The target was a bacterial DUF5615 domain-containing protein. Its site was largely helical, with hydrophobic side chains exposed among charged ones. The binder was an antibody Fv, numbered here sequentially along each chain. All structures and binding outcomes were computed, and none was measured.

Target sequence: MKFLADENVPLPSAVLLRHLGWNVRHIAEDCPSEKDSAVMKIARDEERILITFDRDYGELIFKRMLPSPAGIIYLRFEPYYPSEAGEIIAGLIETGKINFMGKFTVIRNDGHIRQRPLPV

Starting antibody: VH: QVQLKQSGAELVRPGASVKLSCKASGYTFTSSLINWLKKRPGQGLEWIARIYPRNGKAYYNENFKDKATLTAEKSSSNVYMQLSSLTSEDSAVYFCARVGEFYDPDLPLMLEVWGTGTTVTVSS VL: DIVMTQSQKFMSTSGGDRVSITCKTSQNVYNFVAWFQQKPGQSPKLLIYSNTNRYTGVSDRFTGSGSGTEFIFTISYAQSEDLADYFCHQSRGAVLTFGAGTKLELK

Co-folded model of the target and the binder:
């Protein structure tokens, strides 16, 4: 699994995932893009799961029918500390019960998780 | 008080193995990462590996993956590093170091707390 | 691996002077830079984290600056207790790397 963290994801979460053995790029480190469609294209071209706090990616995928990346993780909460998103994602993978590939996944900080298949 | 207490000095023969310990206290053992580092005189520190005590998973520098093995024992708040097939190149001071706890807004990934160090001497 | 280069192995001070130590990196490490002090027989001590922030209890005589691939550690008023090794460290990458260190000595 490879990840792309959107600009709105705190850098410490991306670095934590990197220290836990995942290939993670962060938009602010490599390609500070302000357009969601450009971020989506990078995630698709490199076969990465996109991590974001921005709700607009659901619209780009399901309404505007842009080509899907390897997965999308939409974080629907206010983080309390910079590495929280990284810790939550790592914990979910650790359970062995969540597969982010091919899915639009909504994560809330109360533990609720919803997944929807990405369009083919 | 956050502390990492390391085991005492080791004098070992070439070809042997040694197991170094790092006892953590004063913080939540499962909410941080513990790193191991090697220091030889006149050289910079080398990162060997890290372990996530919550799940016991370890991540190795490619240069040390055949040399070092990390384990964690949650019940005693200990992390161990076993060094195998010792040679004179393994003679060094070895440190464990903890990053800031994950919920720390300032230091989540900084090597904040260092152990006291363990000197390993491999007789030639 | 990200290479951290401290070109000066030694620096001298006569006390009270400004000392600056440079760390060059083989690639951009953003603010994932720390500076450590180590005295003989002791463990490293964190002085500066996230490039510019002083760790708790660290004198304001110590500062970190720079960006991109060049970082600078400065002691504004070198004192005898500052005689030690100083080294930079990056944590941006999965492999942690360190400068070889600069020993601050008395003239």
């Amino acid at each position: 699994m490879k990840f792309l963290a959107d600009e709105n994801v705190p850098l410490p979460s991306a670095v934590l995932l990197r220290h836990l053995g995942w290939n993670v790029r962060h938009i602010a480190e490599d390609c500070p893009s302000e357009k969601d469609s450009a971020v989506m294209k990078i995630a698709r071209d490199e076969e990465r799961i996109l991590i974001t706090f921005d709700r607009d990616y659901g619209e780009l995928i399901f309404k505007r029918m842009l080509p899907s990346p390897a997965g999308i993780i939409y974080l629907r909460f206010e983080p309390y500390y910079p590495s929280e998103a990284g810790e939550i994602i790592a914990g979910l993978i650790e359970t062995g019960k969540i597969n982010f590939m091919g899915k639009f996944t909504v994560i809330r900080n109360d533990g609720h998780i919803r997944q929807r298949p990405l369009p083919v | 008080q956050v502390q990492l207490k390391q085991s005492g000095a080791e004098l070992v023969r070439p070809g042997a193995s040694v197991k170094l310990s790092c006892k953590a206290s004063g913080y939540t053992f499962t909410s941080s990462l513990i790193n191991w580092l090697k220091k030889r005189p006149g050289q910079g520190l080398e990162w060997i590996a890290r372990i996530y005590p919550r799940n016991g998973k370890a991540y190795y520098n490619e240069n040390f993956k055949d040399k070092a093995t990390l384990t964690a024992e949650k019940s005693s708040s200990n992390v161990y590093m076993q060094l195998s097939s010792l040679t004179s190149e393994d003679s060094a001071v070895y440190f464990c170091a903890r990053v800031g706890e994950f919920y720390d807004p300032d230091l989540p990934l900084m090597l904040e707390v260092w152990g006291t160090g363990t000197t390993v001497t491999v007789s030639s | 691996d990200i290479v951290m280069t401290q070109s000066q192995k030694f620096m001298s001070t006569s006390g009270g002077d400004r000392v600056s130590i440079t760390c060059k990196t083989s690639q951009n490490v953003y603010n994932f830079v720390a500076w450590f002090q180590q005295k003989p027989g002791q463990s490293p001590k964190l002085l500066i984290y996230s490039n510019t922030n002083r760790y708790t209890g660290v004198s304001d005589r110590f500062t970190g600056s720079g960006s991109g691939t060049e970082f600078i550690f400065t002691i504004s008023y070198a004192q005898s207790e500052d005689l030690a090794d100083y080294f930079c460290h990056q944590s941006r990458g999965a492999v942690l790397t360190f400068g070889a260190g600069t020993k601050l000595e008395l003239k």

## Variant 1

The mutations were heavy-chain Y to D at position 52 and Y to K at 103, and light-chain R to Y at 92. Y52 had packed against target L20 and Y103 against target Y81, while R92 had paired with target E29 near the like-charged R18.

Predicted affinity fell sharply. No reliable pose emerged, although placing a carboxylate against a leucine was a plausible liability.

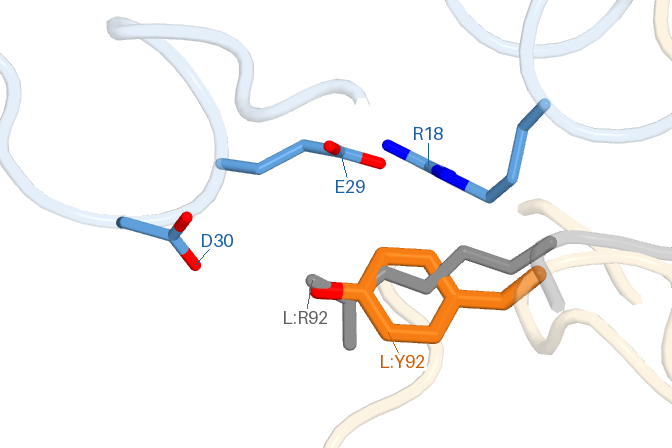
Light-chain R (gray) to Y (orange) at position 92, overlaid on the parent pose, with target R18, E29 and D30 (blue). Dashes in these pictures mark polar contacts in a single prediction; a bond that most other predictions lack is treated as absent in the text.

## Variant 2

Heavy-chain V to S at position 99, a residue without steady target contact, accompanied heavy-chain Y to K at 103, beside target Y81, and light-chain R to Y at 92, beside target R18 and E29.

This variant was predicted to bind more strongly, and it became the parent sequence. S99 made no lasting contact, and K103 still lay against target Y81. Y92 packed against target V15 and E29, hydrogen-bonded to E29 and used its backbone to bond with R18. A neutral ring may have relieved repulsion while keeping a polar link.

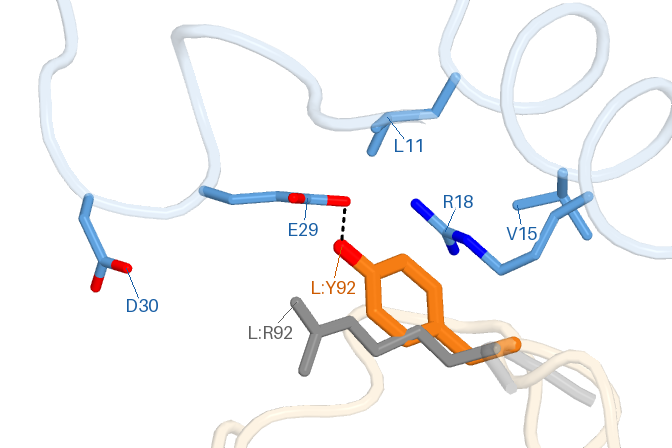
Light-chain R to Y at position 92, with target L11, V15, R18, E29 and D30.

## Variant 3

Heavy-chain L to I at position 109 altered a residue resting on target P12, V15 and L16. Light-chain S to R at 91 and L to N at 96 changed residues that had, respectively, bonded through the backbone to target H19 and grazed it.

Predicted binding deteriorated greatly, leaving no dependable pose. Arginine may have crowded the space around H19.

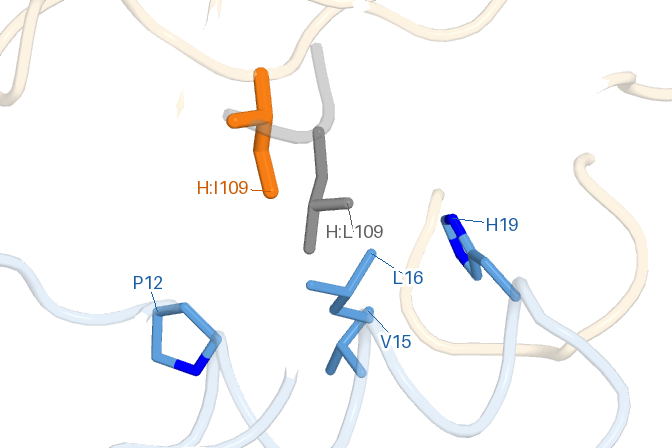
Heavy-chain L to I at position 109, overlaid on the parent pose, with target P12, V15, L16 and H19.

## Variant 4

Heavy-chain Y to D at position 52, beside target L20, was combined with two reversions: heavy-chain K to Y at 103, beside target Y81, and light-chain Y to R at 92, beside target V15, R18 and E29.

The variant was expected to associate far less readily than its parent and could not be placed with confidence. Both D52 variants had fared alike despite different accompanying mutations, suggesting that L20 needed a nonpolar partner.

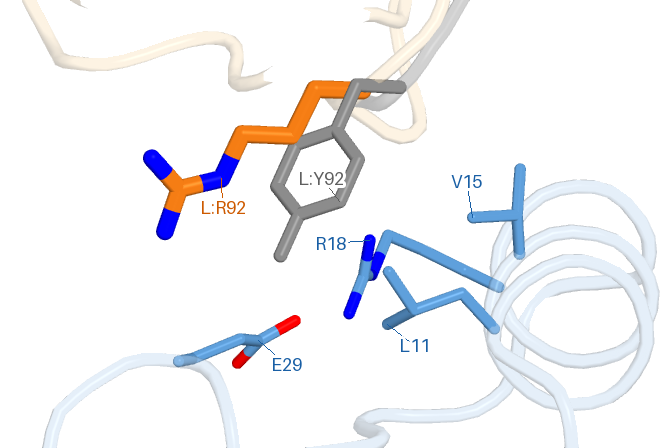
Light-chain Y to R at position 92, overlaid on the parent pose, with target L11, V15, R18 and E29.

## Variant 5

Heavy-chain L to F at position 109, over target P12, V15 and L16, joined light-chain Y to I at 30 and Y to L at 92. Y30 had touched target L11 and hydrogen-bonded to the backbone of A28 and E29, and Y92 had also bonded to E29.

The modelled complex was much less stable, and the antibody shifted. F109 now met target P82, I30 met L16 and H19, and the L92 backbone bonded to S83. Losing both tyrosines may have released the light chain from its anchorage.

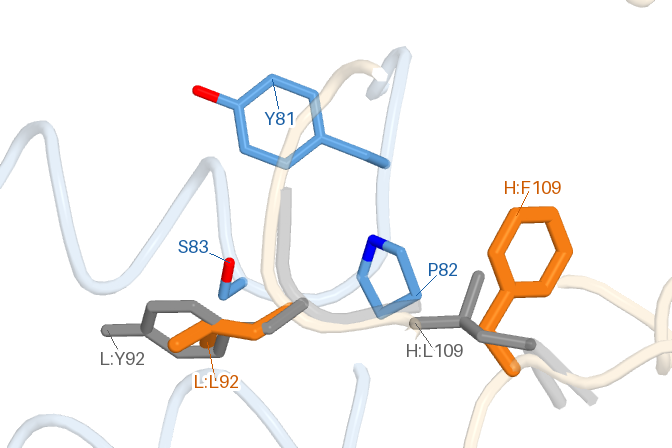
Heavy-chain L to F at position 109 and light-chain Y to L at 92, parent superimposed, with target Y81, P82 and S83.

## Variant 6

The mutations were heavy-chain Y to G at position 59 and F to L at 102, and light-chain S to L at 91, beside target H19. Y59 had covered target L20 and G21, and F102 had covered L16 and E87.

Computed affinity fell. L91 added packing against H19, but G59 lost touch with the target and L102 kept only a backbone bond to target S83. The missing aromatic surface probably outweighed the gain.

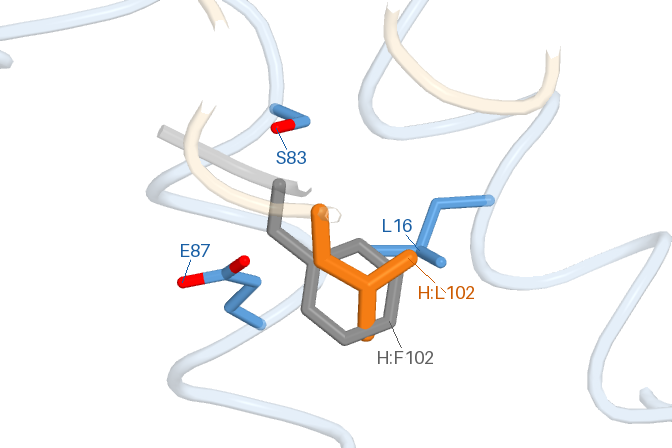
Heavy-chain F to L at position 102, with target L16, S83 and E87.

## Variant 7

Heavy-chain L to F at positions 33 and 109 came with light-chain Y to W at 30. L33 had only brushed target L16, H19 and L20, L109 had covered P12, V15 and L16, and Y30 had engaged L11, A28 and E29.

The variant was expected to bind more strongly, and it replaced the parent sequence. F33 packed against the residues its predecessor had brushed, and F109 extended its reach to H19. W30 lay on L11 and A28 without the tyrosine's hydrogen bonds. Larger rings plausibly filled gaps along the helix, and F109 was evidently tolerable in this setting.

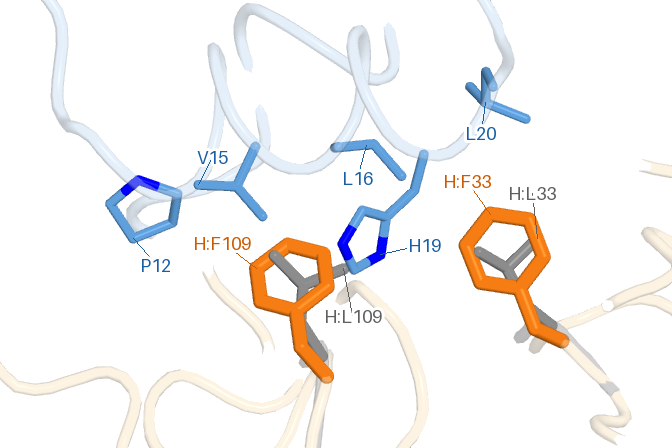
Heavy-chain L to F at positions 33 and 109, with target P12, V15, L16, H19 and L20.

## Variant 8

Heavy-chain F to N at position 102 replaced the ring on target L16 and E87. It came with heavy-chain P to L at 105, lightly touching target P82, and light-chain S to T at 91, beside target H19.

Predicted binding deteriorated markedly. T91 kept the backbone bond to H19, but neither N102 nor L105 held the target, and heavy-chain F33 and Y52 also lost packing. Removing a ring and a rigid proline may have unsettled CDR-H3 and its neighbors.

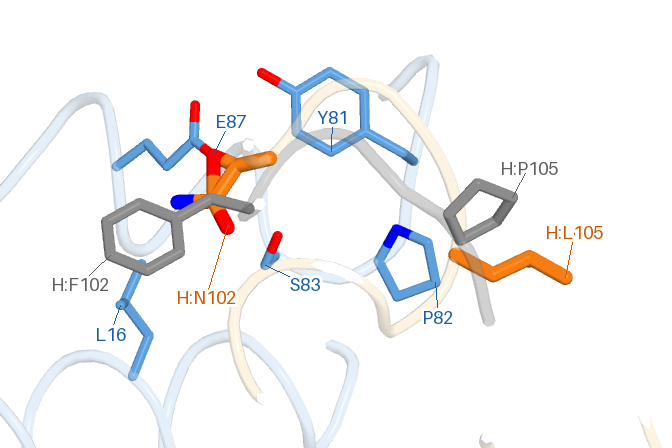
Heavy-chain F to N at position 102 and P to L at 105, with target L16, Y81, P82, S83 and E87.

## Variant 9

Heavy-chain Y to S at position 59 and K to F at 103 changed the partners of target L20, G21 and Y81. Light-chain G to D at 93 altered a residue whose backbone bonded to target H19.

Association was predicted to be far less favorable. F103 still met Y81 and D93 still bonded to H19, but S59 merely skimmed the target, and light-chain Y92 lost its bond to target R18. A small residue again seemed inadequate at 59, though replacing glycine may also have strained CDR-L3.

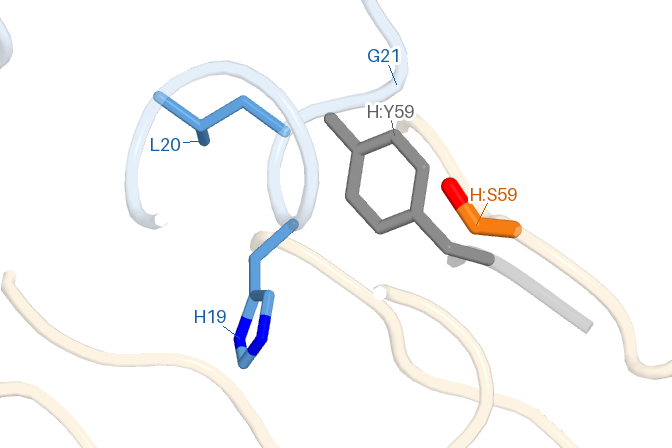
Heavy-chain Y to S at position 59, with target H19, L20 and G21.

## Variant 10

Heavy-chain M to T at position 110, which lacked steady target contact, joined light-chain W to F at 30 and L to I at 96. W30 had rested on target L11 and A28, and L96 had grazed H19.

The modelled complex was more stable, and this became the parent sequence. F30 added packing against target E29, while T110 and I96 stayed off the target. Heavy-chain P105 settled against target P82, although heavy-chain F102 lost its backbone bond to S83. A better-fitting ring or subtle loop rearrangement could have been responsible.

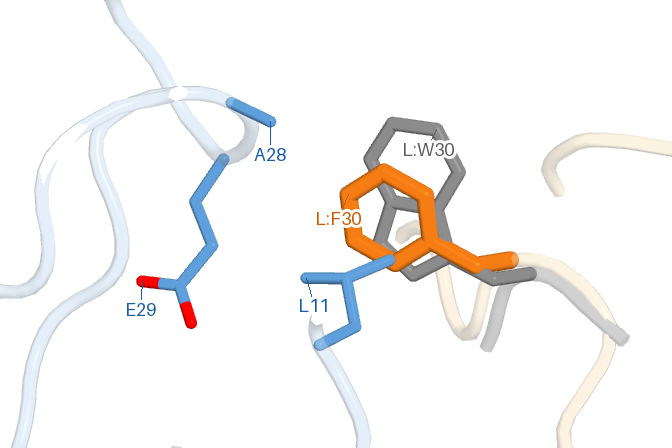
Light-chain W to F at position 30, with target L11, A28 and E29.

## Variant 11

The mutations were heavy-chain Y to V at position 52 and F to Y at 109, and light-chain G to S at 93. Y52 had covered target L20, F109 had spanned P12, V15, L16 and H19, and G93 had bonded to H19.

Predicted affinity dropped steeply, and no trustworthy pose was found. Valine may have been too short, or the added hydroxyls poorly accommodated.

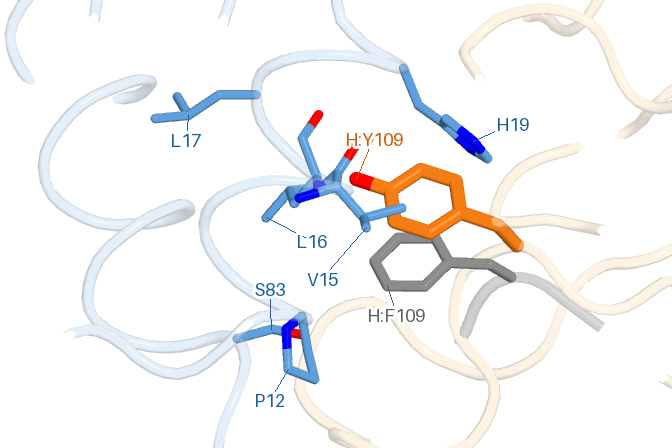
Heavy-chain F to Y at position 109, overlaid on the parent pose, with target P12, V15, L16 and H19.

## Variant 12

Heavy-chain F to Y at position 33 and R to L at 54 accompanied light-chain S to R at 91, beside target H19. F33 had packed against target L16, H19 and L20, and R54 had formed a salt bridge with E94.

The variant was predicted to bind far less strongly, and its placement was uncertain. R91 had now twice accompanied such a result, but burying a hydroxyl or losing the salt bridge was also a possible cause.

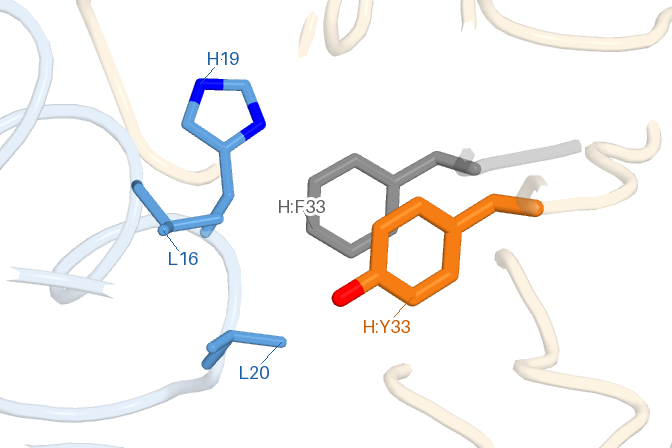
Heavy-chain F to Y at position 33, with target L16, H19 and L20.

## Variant 13

Heavy-chain P to N at position 108, faintly touching target S83, joined light-chain F to E at 30 and F to S at 32. Together, the rings had covered target L11, P12, V15, A28 and E29.

Computed binding deteriorated severely, without a credible pose. Polar replacements presumably left this patch uncovered, and E30 may have repelled target E29.

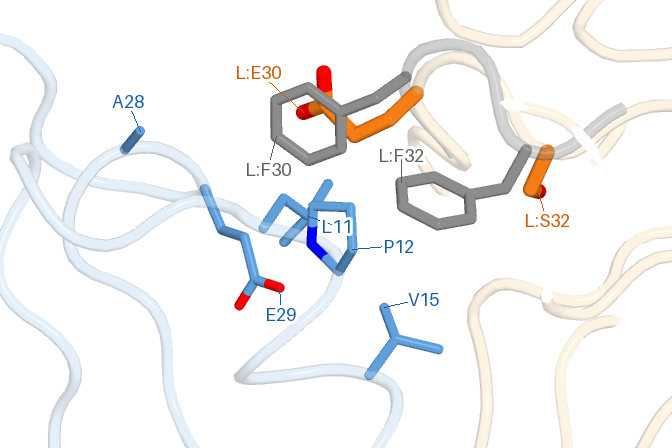
Light-chain F to E at position 30 and F to S at 32, with target L11, P12, V15, A28 and E29.

## Variant 14

Heavy-chain F to L at position 102 came with light-chain S to T at 91 and Y to L at 92. F102 had covered target L16 and E87, S91 had bonded to H19, and Y92 had engaged L11, V15, R18 and E29.

The variant was expected to associate much less readily, and it adopted a different pose. L102 met target P79, T91 brushed P12 and P82, and the L92 backbone bonded to S83. Both L92 variants had moved, suggesting that the tyrosine helped fix the orientation.

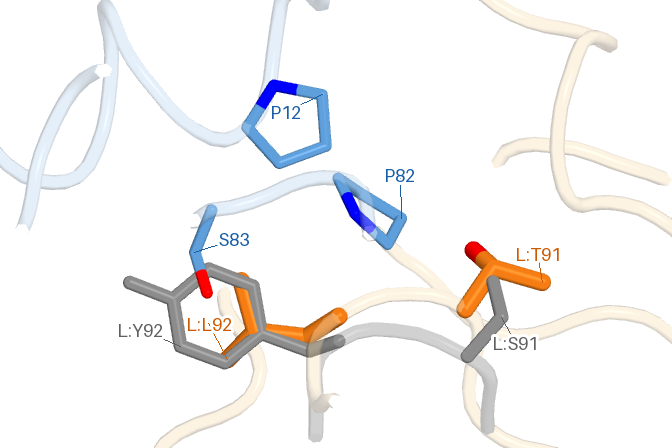
Light-chain Y to L at position 92 and S to T at 91, parent superimposed, with target P12, P82 and S83.

## Variant 15

Heavy-chain R to N at position 54, the partner of target E94, was combined with light-chain F to S at 30 and F to W at 32. Both phenylalanines had lain against target L11.

The predicted complex was far less stable. N54 lost the salt bridge, S30 scarcely reached L11, and W32 packed only against target P12 and V15. Extra bulk at 32 apparently could not offset these losses.

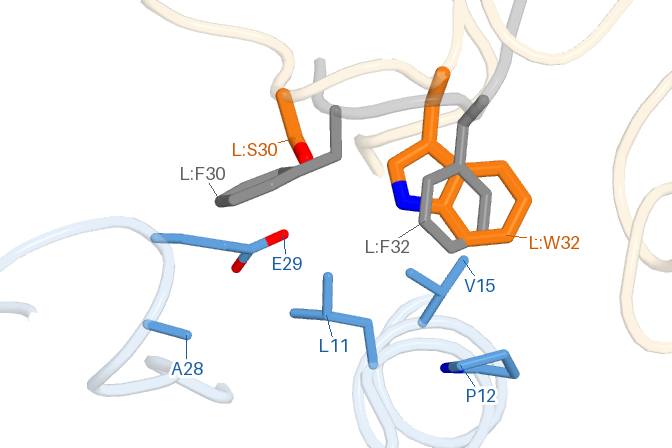
Light-chain F to W at position 32 and F to S at 30, with target L11, P12, V15, A28 and E29.

## The resulting design

Variant 10 was the best overall, with a confidently modelled interface and far stronger predicted binding than the starting antibody. It carried heavy-chain F33, S99, K103, F109 and T110, and light-chain F30, Y92 and I96.

Final sequence: VH: QVQLKQSGAELVRPGASVKLSCKASGYTFTSSFINWLKKRPGQGLEWIARIYPRNGKAYYNENFKDKATLTAEKSSSNVYMQLSSLTSEDSAVYFCARSGEFKDPDLPFTLEVWGTGTTVTVSS VL: DIVMTQSQKFMSTSGGDRVSITCKTSQNVFNFVAWFQQKPGQSPKLLIYSNTNRYTGVSDRFTGSGSGTEFIFTISYAQSEDLADYFCHQSYGAVITFGAGTKLELK

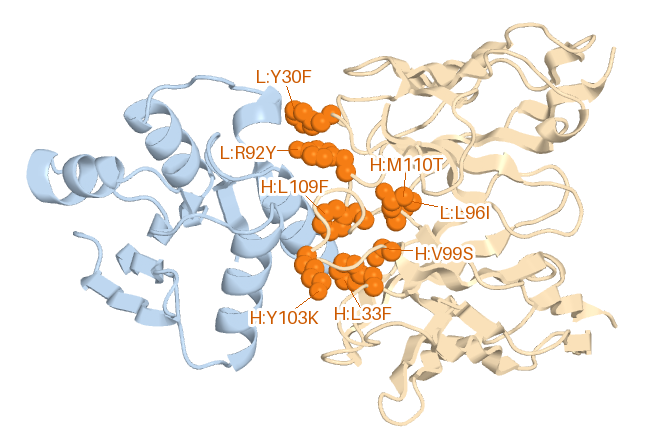
The final complex, with the target pale blue, the antibody pale orange and the mutated side chains as orange spheres.

The predictions favored aromatic coverage of the target's helical face from L11 to L20, supplied by heavy-chain F33, Y52, Y59, F102 and F109 and light-chain F30 and F32. Light-chain Y92 suited the mixed surface of target V15, R18 and E29. Polar support came from heavy-chain R54 at target E94, and from heavy-chain R50 and the backbones of small light-chain S91 and G93 at target H19.

The predictions disfavored replacing these rings with small, aliphatic or acidic residues, adding hydroxyls at heavy-chain 33 or 109, enlarging light-chain 91 or 93, and giving up the salt bridge to E94. Because mutations were always made together, each of these preferences remained an inference.